Side-chain edits in a nanobody against a bacterial YqgF/RNase H-like domain-containing protein

Target, a YqgF/RNase H-like domain-containing protein: MKKIISCDVGTKFHGFALSDSSQKFVVKSWTKRILDSSSDLICSEAVDNDVSLIAIGLPMRMSGGDSDMSIHVKSIAKKLKKRGFEVFFVDERLTTDRSLDTDERNKKSAELILEIALKKKEYQDRLLD

Starting nanobody: QVQLQESGGGLVQPGGSLRLSCAASGDVKKIVTVGWYRQSPGKQRELVATIVNGRSTNHVYSVKGRFTISRENAKNAWYLQMNSLKPEDTGVYYCHALGVYDNESWGQGTQVTVSS

Here is the predicted structure of the unmutated complex.
């Protein structure tokens, strides 16, 4: 199977988490400062970790409509898809942990995004076999 | 910047096989996606197959099961194995690379001719 990288898109930093090759476990998480471009950073981290599948948190409004950040995330996803990555969204409305400070929050958010993505892939794989 | 050089084209009979090679130089570590495109006379250049980060492959329907895109372990060369070739596969085949910074490079092309 292919590893999945998840991204919690931020304004100054991105949070990342990486799965194992069996798509069962989160094996690490980290943050990176955005120097130039949100999409370029995500691409670079995916390449460095030998990943072609990207899960991105989509921060919709609780009402279900787009926020400014969700529009930004969709623009990033379009740029990643243009480069050939497979990109899918994870709804972030219920993934935020308000008890953590900024750095730990970014890592934890990326881990939760990845865990949701892995559970969806596991369910889909069972249905196809 | 990345420079691409194709090789391996030629004349082959229907049902035959060829392996195209795409050698890359420069910032090869920054390559995200490599694709093979082909152009028949009088037609637009069309996608044949892609490989993302050496992991995810995609082949257009007309070549699925006959062609296989792959990456060399050292990340500086890519291959298109073409089996069960048909006359409609005739054309100039181009290697294309997309980089991390949305930068792209094209090779100069290699001719594949399938004819009895």
């Amino acid at each position: 199977m292919k590893k999945i990288i998840s991204c919690d898109v931020g304004t100054k930093f991105h949070g990342f988490a990486l799965s194992d090759s069996s798509q069962k476990f989160v094996v690490k998480s980290w943050t990176k400062r955005i120097l130039d471009s949100s999409s370029d950073l995500i691409c670079s981290e995916a390449v460095d970790n030998d990943v072609s599948l990207i899960a991105i948190g989509l921060p919709m409004r609780m009402s279900g409509g787009d926020s400014d950040m969700s529009i930004h995330v969709k623009s990033i996803a379009k740029k990643l898809k243009k480069r050939g990555f497979e990109v899918f969204f994870v709804d972030e409305r219920l993934t935020t942990d308000r008890s953590l400070d900024t750095d730990e929050r970014n890592k934890k958010s990326a881990e939760l995004i990845l865990e949701i993505a892995l559970k969806k892939k596991e369910y889909q794989d069972r249905l196809l076999d | 910047q990345v420079q691409l050089q194709e090789s391996g084209g030629g004349l082959v009979q229907p049902g035959g096989s060829l392996r195209l090679s795409c050698a890359a130089s420069g910032d090869v570590k920054k390559i995200v996606t490599v694709g093979w495109y082909r152009q028949s006379p009088g037609k637009q250049r069309e996608l044949v197959a892609t490989i993302v980060n050496g992991r995810s492959t995609n082949h257009v329907y007309s070549v699925k099961g006959r062609f296989t895109i792959s990456r060399e372990n050292a990340k500086n060369a890519w291959y298109l194995q073409m089996n069960s070739l048909k006359p409609e596969d005739t054309g100039v085949y181009y290697c294309h690379a997309l980089g991390v910074y949305d930068n792209e490079s094209w090779g100069q092309g290699t001719q594949v001719t399938v004819s009895s």

The target site combines helical residues (including D40, C43, S44, V47, K82 and R83), loop residues (K2, D50, V51, S52 and G84) and the strand residue F85. The binder's CDR3 lies against the helical part, CDR1 meets target V47, R83 and F85, and CDR2 covers the loops, where framework K75 also pairs with target D50. Numbering is sequential along each chain and follows no antibody scheme. All structures and effects on binding are computed, not measured. Each mutant is built on and compared with the running best, initially the starting nanobody.

1. Y101N is expected to be a weaker binder than the start. The CDR3 tyrosine rests against target D40, and the mutant cannot be placed on the target with confidence. Asparagine probably offers too little surface to replace the ring.

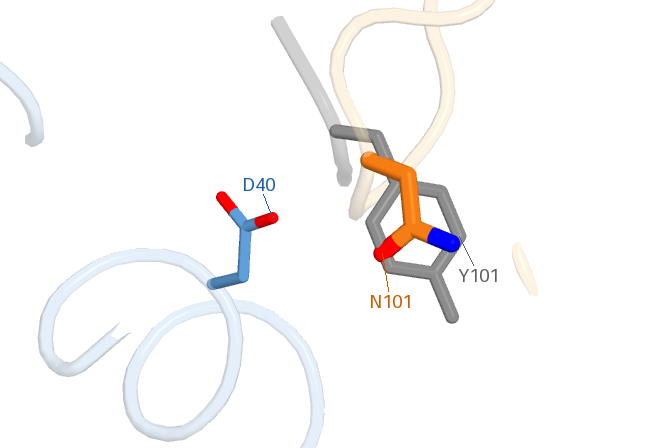
Y101N beside target D40, with the old side chain gray, the new one orange and target residues blue. Here and below, any dashes link polar atoms that lie close in one sampled model; only those that persist from model to model count as bonds in the text.

2. V100G gives a much weaker predicted binder. This CDR3 valine lies against target C43 and S44, while its backbone hydrogen-bonds to target R83. No reliable complex emerges with glycine, which removes the side chain and may loosen the backbone that makes this bond.

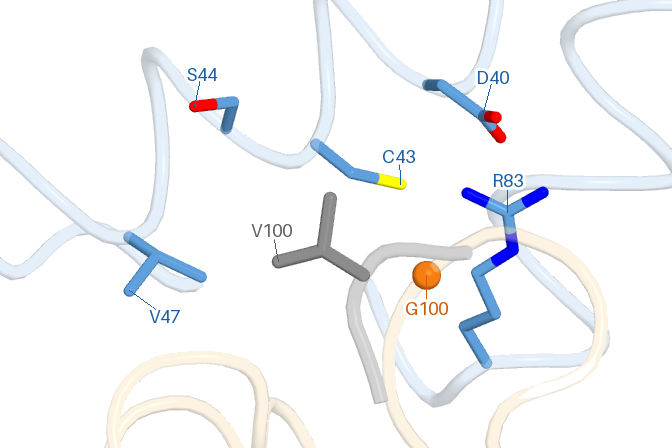
V100G laid onto the earlier design's pose, with target D40, C43, S44, V47 and R83.

3. With D102K, weaker binding is expected. The CDR3 aspartate forms salt bridges with target K82 and R83. The mutant's placement is uncertain, but lysine would bring a positive charge toward two basic side chains, plausibly turning attraction into repulsion.

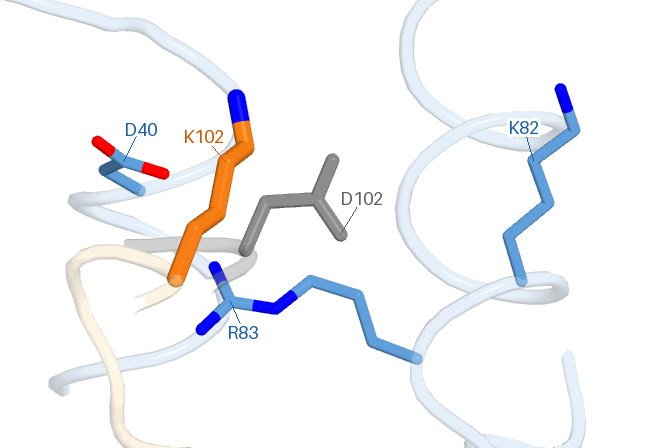
D102K with target D40, K82 and R83.

4. T33S + N53R + Y101F is expected to be a weaker binder. In the running best, CDR1 T33 hydrogen-bonds to the backbone of target R83, CDR2 N53 to that of target A46 and V51, and binder Y101 touches target D40. Arginine may be too long to reproduce asparagine's close bonds, but the complex is poorly defined and no single edit can be blamed.

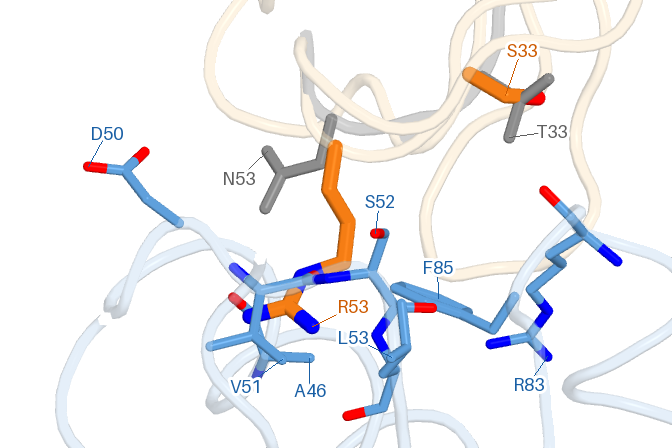
T33S + N53R superposed on the earlier pose, with target residues including A46, D50, V51 and R83.

5. V32I also yields a weaker predicted binder. The CDR1 valine sits against hydrophobic target residues V47 and F85. Isoleucine adds only a methylene group, yet leaves no dependable binding geometry, suggesting that this patch is sensitive to shape as well as hydrophobicity.

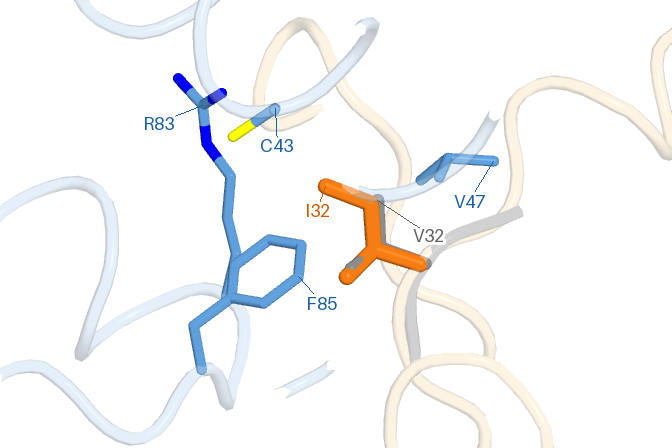
V32I overlaid on the earlier pose, with target C43, V47, R83 and F85.

6. For D102Q, the prediction is a weaker binder, so the start remains the running best. Neutral glutamine cannot keep the salt bridges to target K82 and R83, and its own contacts are unresolved. Losing the charge without a compensating interaction appears costly even when no repulsion is introduced.

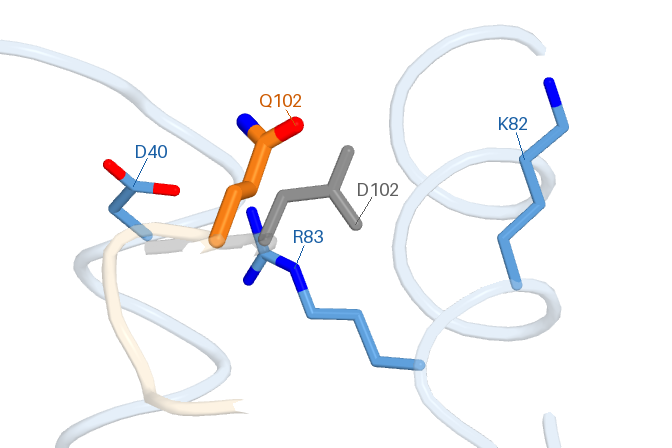
D102Q with target D40, K82 and R83.

7. K30R + L98I + D102Y is expected to be a stronger binder and becomes the running best. In CDR1, K30 has no steady partner, whereas R30 hydrogen-bonds to target S44 and forms a salt bridge with target D48, as suits its broad guanidinium group. In CDR3, I98 keeps leucine's contact with target R83, and Y102 gives up the salt bridges but still lies against target K82 and R83, whose long side chains can support a ring. Binder V100 also gains contact with target V47. The contribution of each edit cannot be separated.

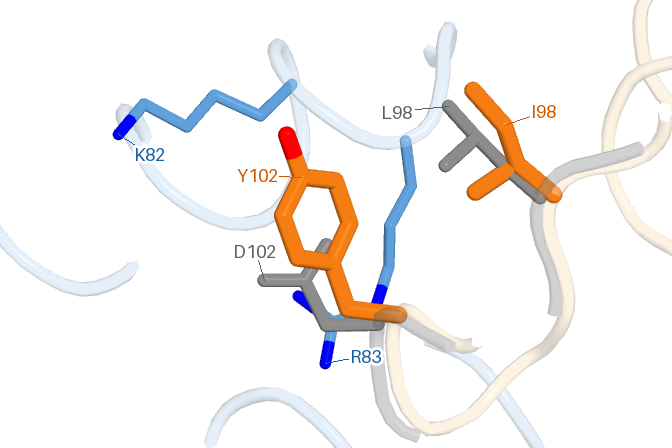
L98I + D102Y with target K82 and R83.

8. V100A makes a much weaker binder in the prediction. The valine now touches target C43, S44 and V47, and the alanine mutant finds no convincing placement. Together with the glycine result, this suggests that valine's branched methyl groups are needed to cover the helical surface.

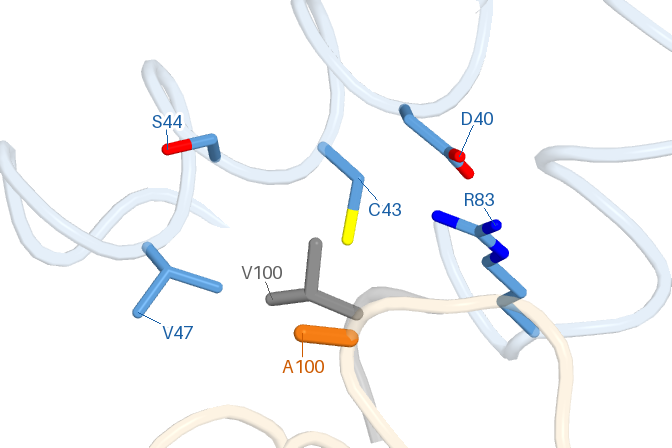
V100A with target D40, C43, S44, V47 and R83.

9. K29R leaves expected binding about the same and is not kept. Lysine and arginine both only graze target V47 from this CDR1 position, consistent with a peripheral role. Binder V100 loses its contact with target V47 at no evident cost.

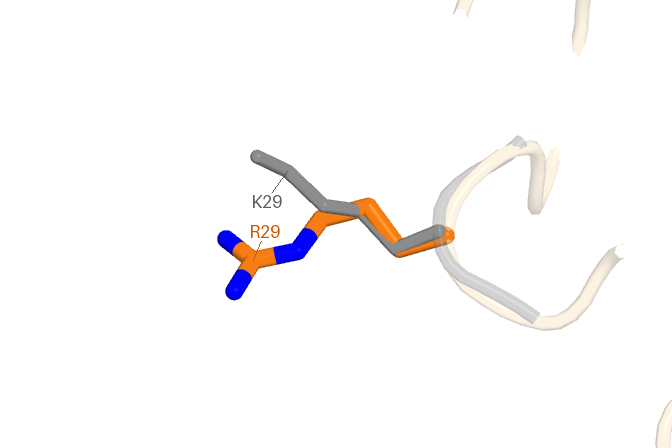
K29R, with no target residue near enough to draw.

10. R30P + V32P + Y101W is expected to be a far weaker binder. The edits remove the arginine that engages target S44 and D48, replace the valine against target V47, R83 and F85, and enlarge the ring beside target D40. The prolines may also distort CDR1, although the complex is too uncertain, and the edits too entangled, to assign a cause.

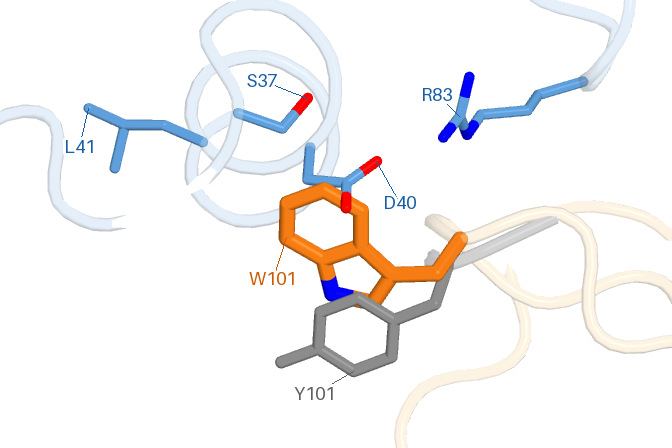
Y101W laid onto the earlier pose, with target S37, D40, L41 and R83.

11. With Y102V, a much weaker binder is expected. The tyrosine lies along target K82 and R83, and no trustworthy arrangement is found for its replacement. Valine has neither aspartate's charge nor tyrosine's broad face, so it probably engages this basic pair poorly.

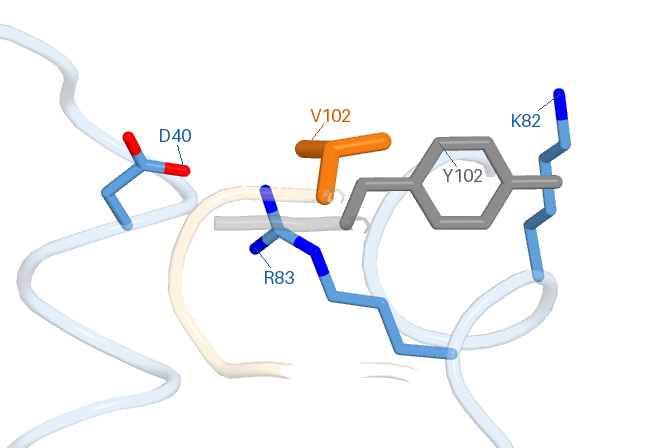
Y102V with target D40, K82 and R83.

12. V32K + G99Q + Y101N is predicted to bind far more weakly. Lysine would put a charge against target V47 and F85, glutamine adds bulk where CDR3 G99 skims target R83, and asparagine removes the ring beside target D40. The new contacts cannot be established, and any of these edits could contribute.

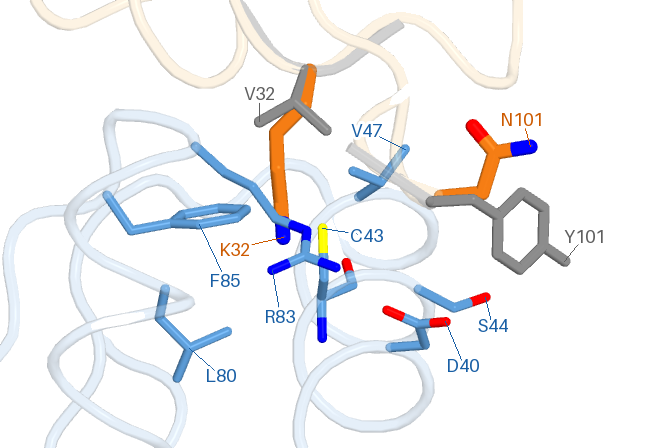
V32K + Y101N overlaid on the earlier pose, with target residues including D40, V47, R83 and F85.

13. E104H is expected to be a stronger binder and is carried forward. Neither glutamate nor histidine makes a lasting target contact from this CDR3 position. The edit removes a negative charge, but the contacts do not explain the gain.

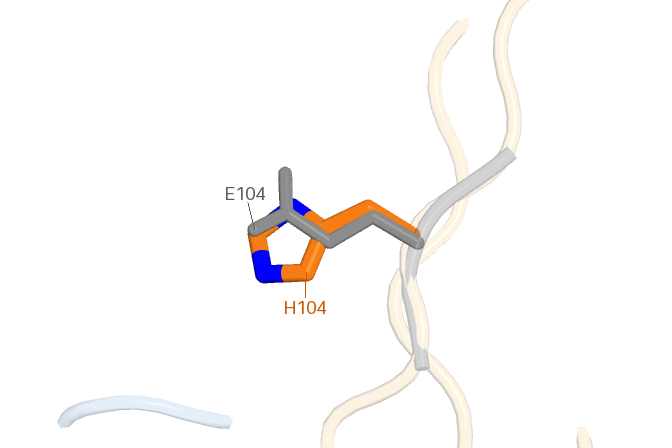
E104H, with no target residue close enough to show.

14. S56R produces a weaker predicted binder. The CDR2 serine hydrogen-bonds to target K2 and S52. Arginine instead bonds to the backbone of target G84 and forms a salt bridge with target E86, while binder R55 loses its hydrogen bond to the target D50 backbone. The new interactions may not repay the cost of fitting a long, positive side chain near target K2.

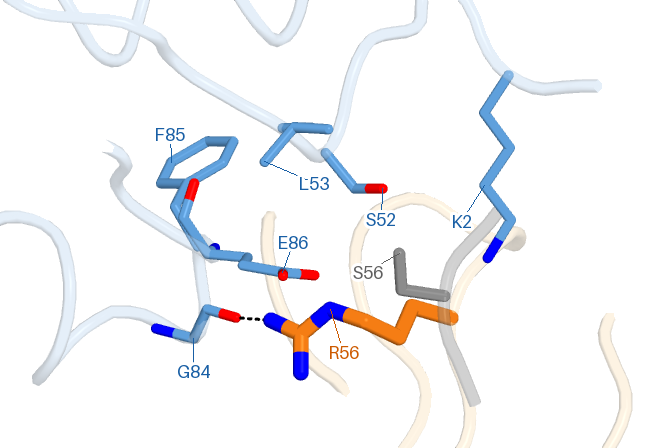
S56R with target K2, S52, L53, G84, F85 and E86.

15. For R55V, the expectation is a stronger binder, and the edit joins the running best. The CDR2 arginine lies against target K2 and D50 and hydrogen-bonds to the latter's backbone, whereas valine only brushes these residues and target S52. Binder N53 also loses its packing against target V51, and binder S56 its bond to target S52. These losses do not explain the gain, though relief of crowding or of repulsion from target K2 might.

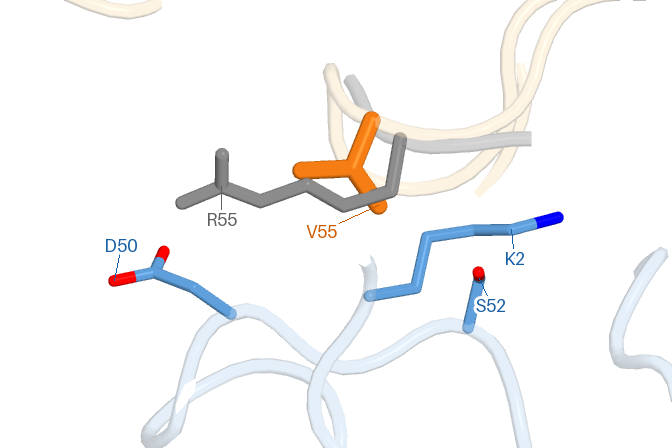
R55V with target K2, D50 and S52.

16. V55Y is expected to be a weaker binder, so valine stays. Tyrosine restores close contact with target K2 and D50, and binder S56 regains its hydrogen bond to target S52. Because both neutral tyrosine and charged arginine trail valine, bulk seems a likelier drawback here than charge alone.

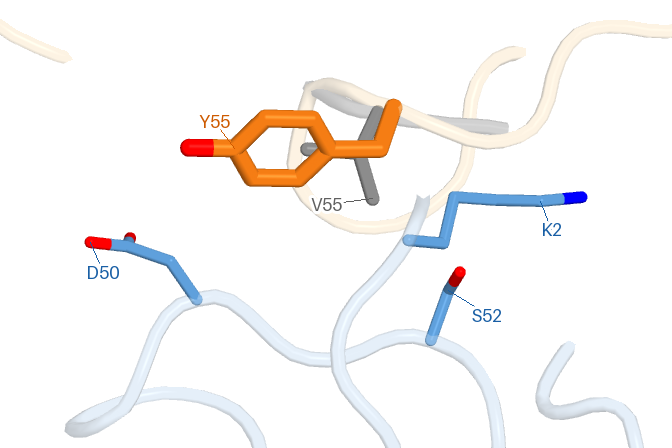
V55Y with target K2, D50 and S52.

17. T33D + S56M + Y102D gives a much weaker predicted binder. It replaces the threonine bonded to the target R83 backbone, enlarges a residue lightly touching target K2 and S52, and removes the ring against target K82 and R83. No clear binding mode results. Charged aspartate cannot donate a hydrogen bond as threonine's hydroxyl can, but that effect is not isolated here.

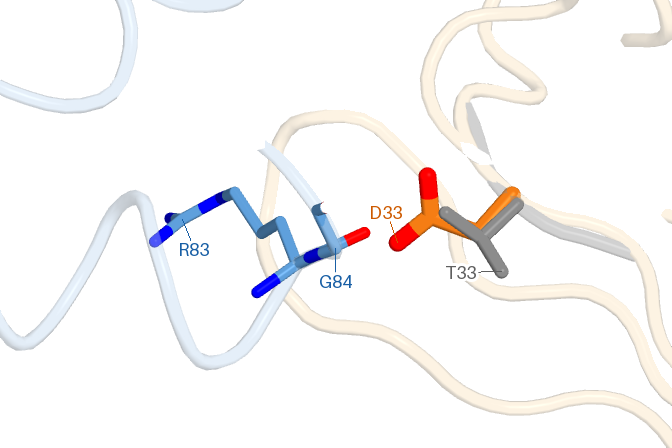
T33D superposed on the earlier pose, with target R83 and G84.

18. K29R, now made on the updated running best, again leaves predicted binding essentially unchanged and is dropped. Either side chain makes only glancing contact with target V47. Binder N53 gains packing against target V51, and binder S56 against target K2, without evident benefit.

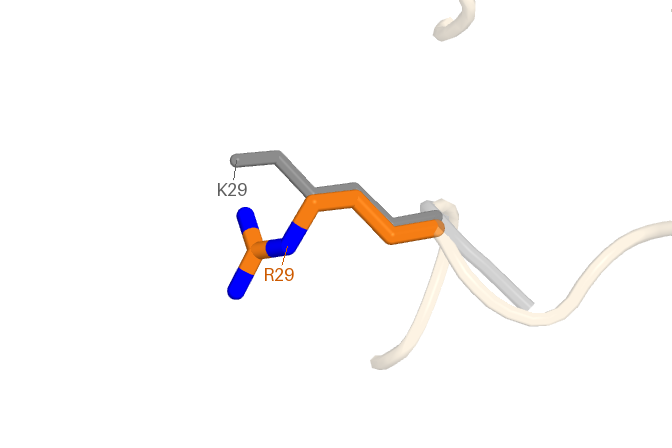
K29R, with no target residue within drawing range.

The best design is the mutant from trial 15, carrying K30R + R55V + L98I + D102Y + E104H. It is expected to be a much stronger binder than the start, and its interface is predicted with moderate confidence.

Final nanobody: QVQLQESGGGLVQPGGSLRLSCAASGDVKRIVTVGWYRQSPGKQRELVATIVNGVSTNHVYSVKGRFTISRENAKNAWYLQMNSLKPEDTGVYYCHAIGVYYNHSWGQGTQVTVSS

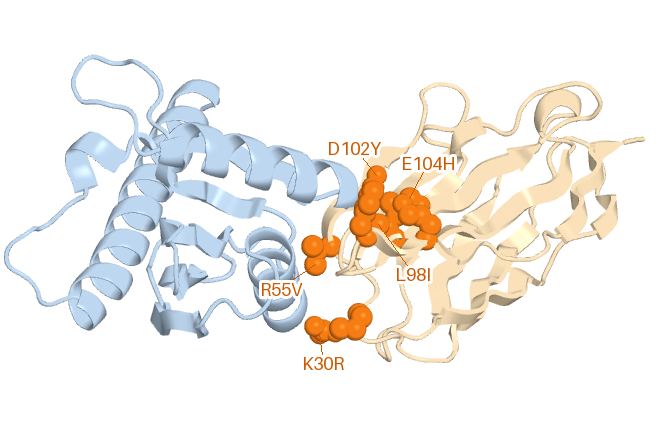
The final complex, with the target pale blue, the binder pale orange and side chains that differ from the start as orange spheres.

Against this target, the predictions favor compact, branched hydrophobic side chains at the center: binder V32 against target V47, R83 and F85, and binder V100 against target C43, S44 and V47. Around them, binder Y101 covers target D40, I98 meets target R83, and Y102 lies along target K82 and R83. The best design also holds polar contacts from binder R30 to target S44 and D48, from binder T33 and N53 to the target backbone, and from binder K75 to target D50. Binder R30, I98 and Y102 are favored as a set, while binder K75 and V52, which rests on target S52, G84 and F85, remain untested.

At the edge, the predictions prefer small residues, valine at binder position 55 and serine at 56, even where larger ones make more contact. Histidine is preferred to glutamate at 104 for no visible reason. The binder edits to avoid are shrinking V100, enlarging V32, removing the ring at 101, placing lysine, glutamine or valine at 102, and adding bulk beside target K2.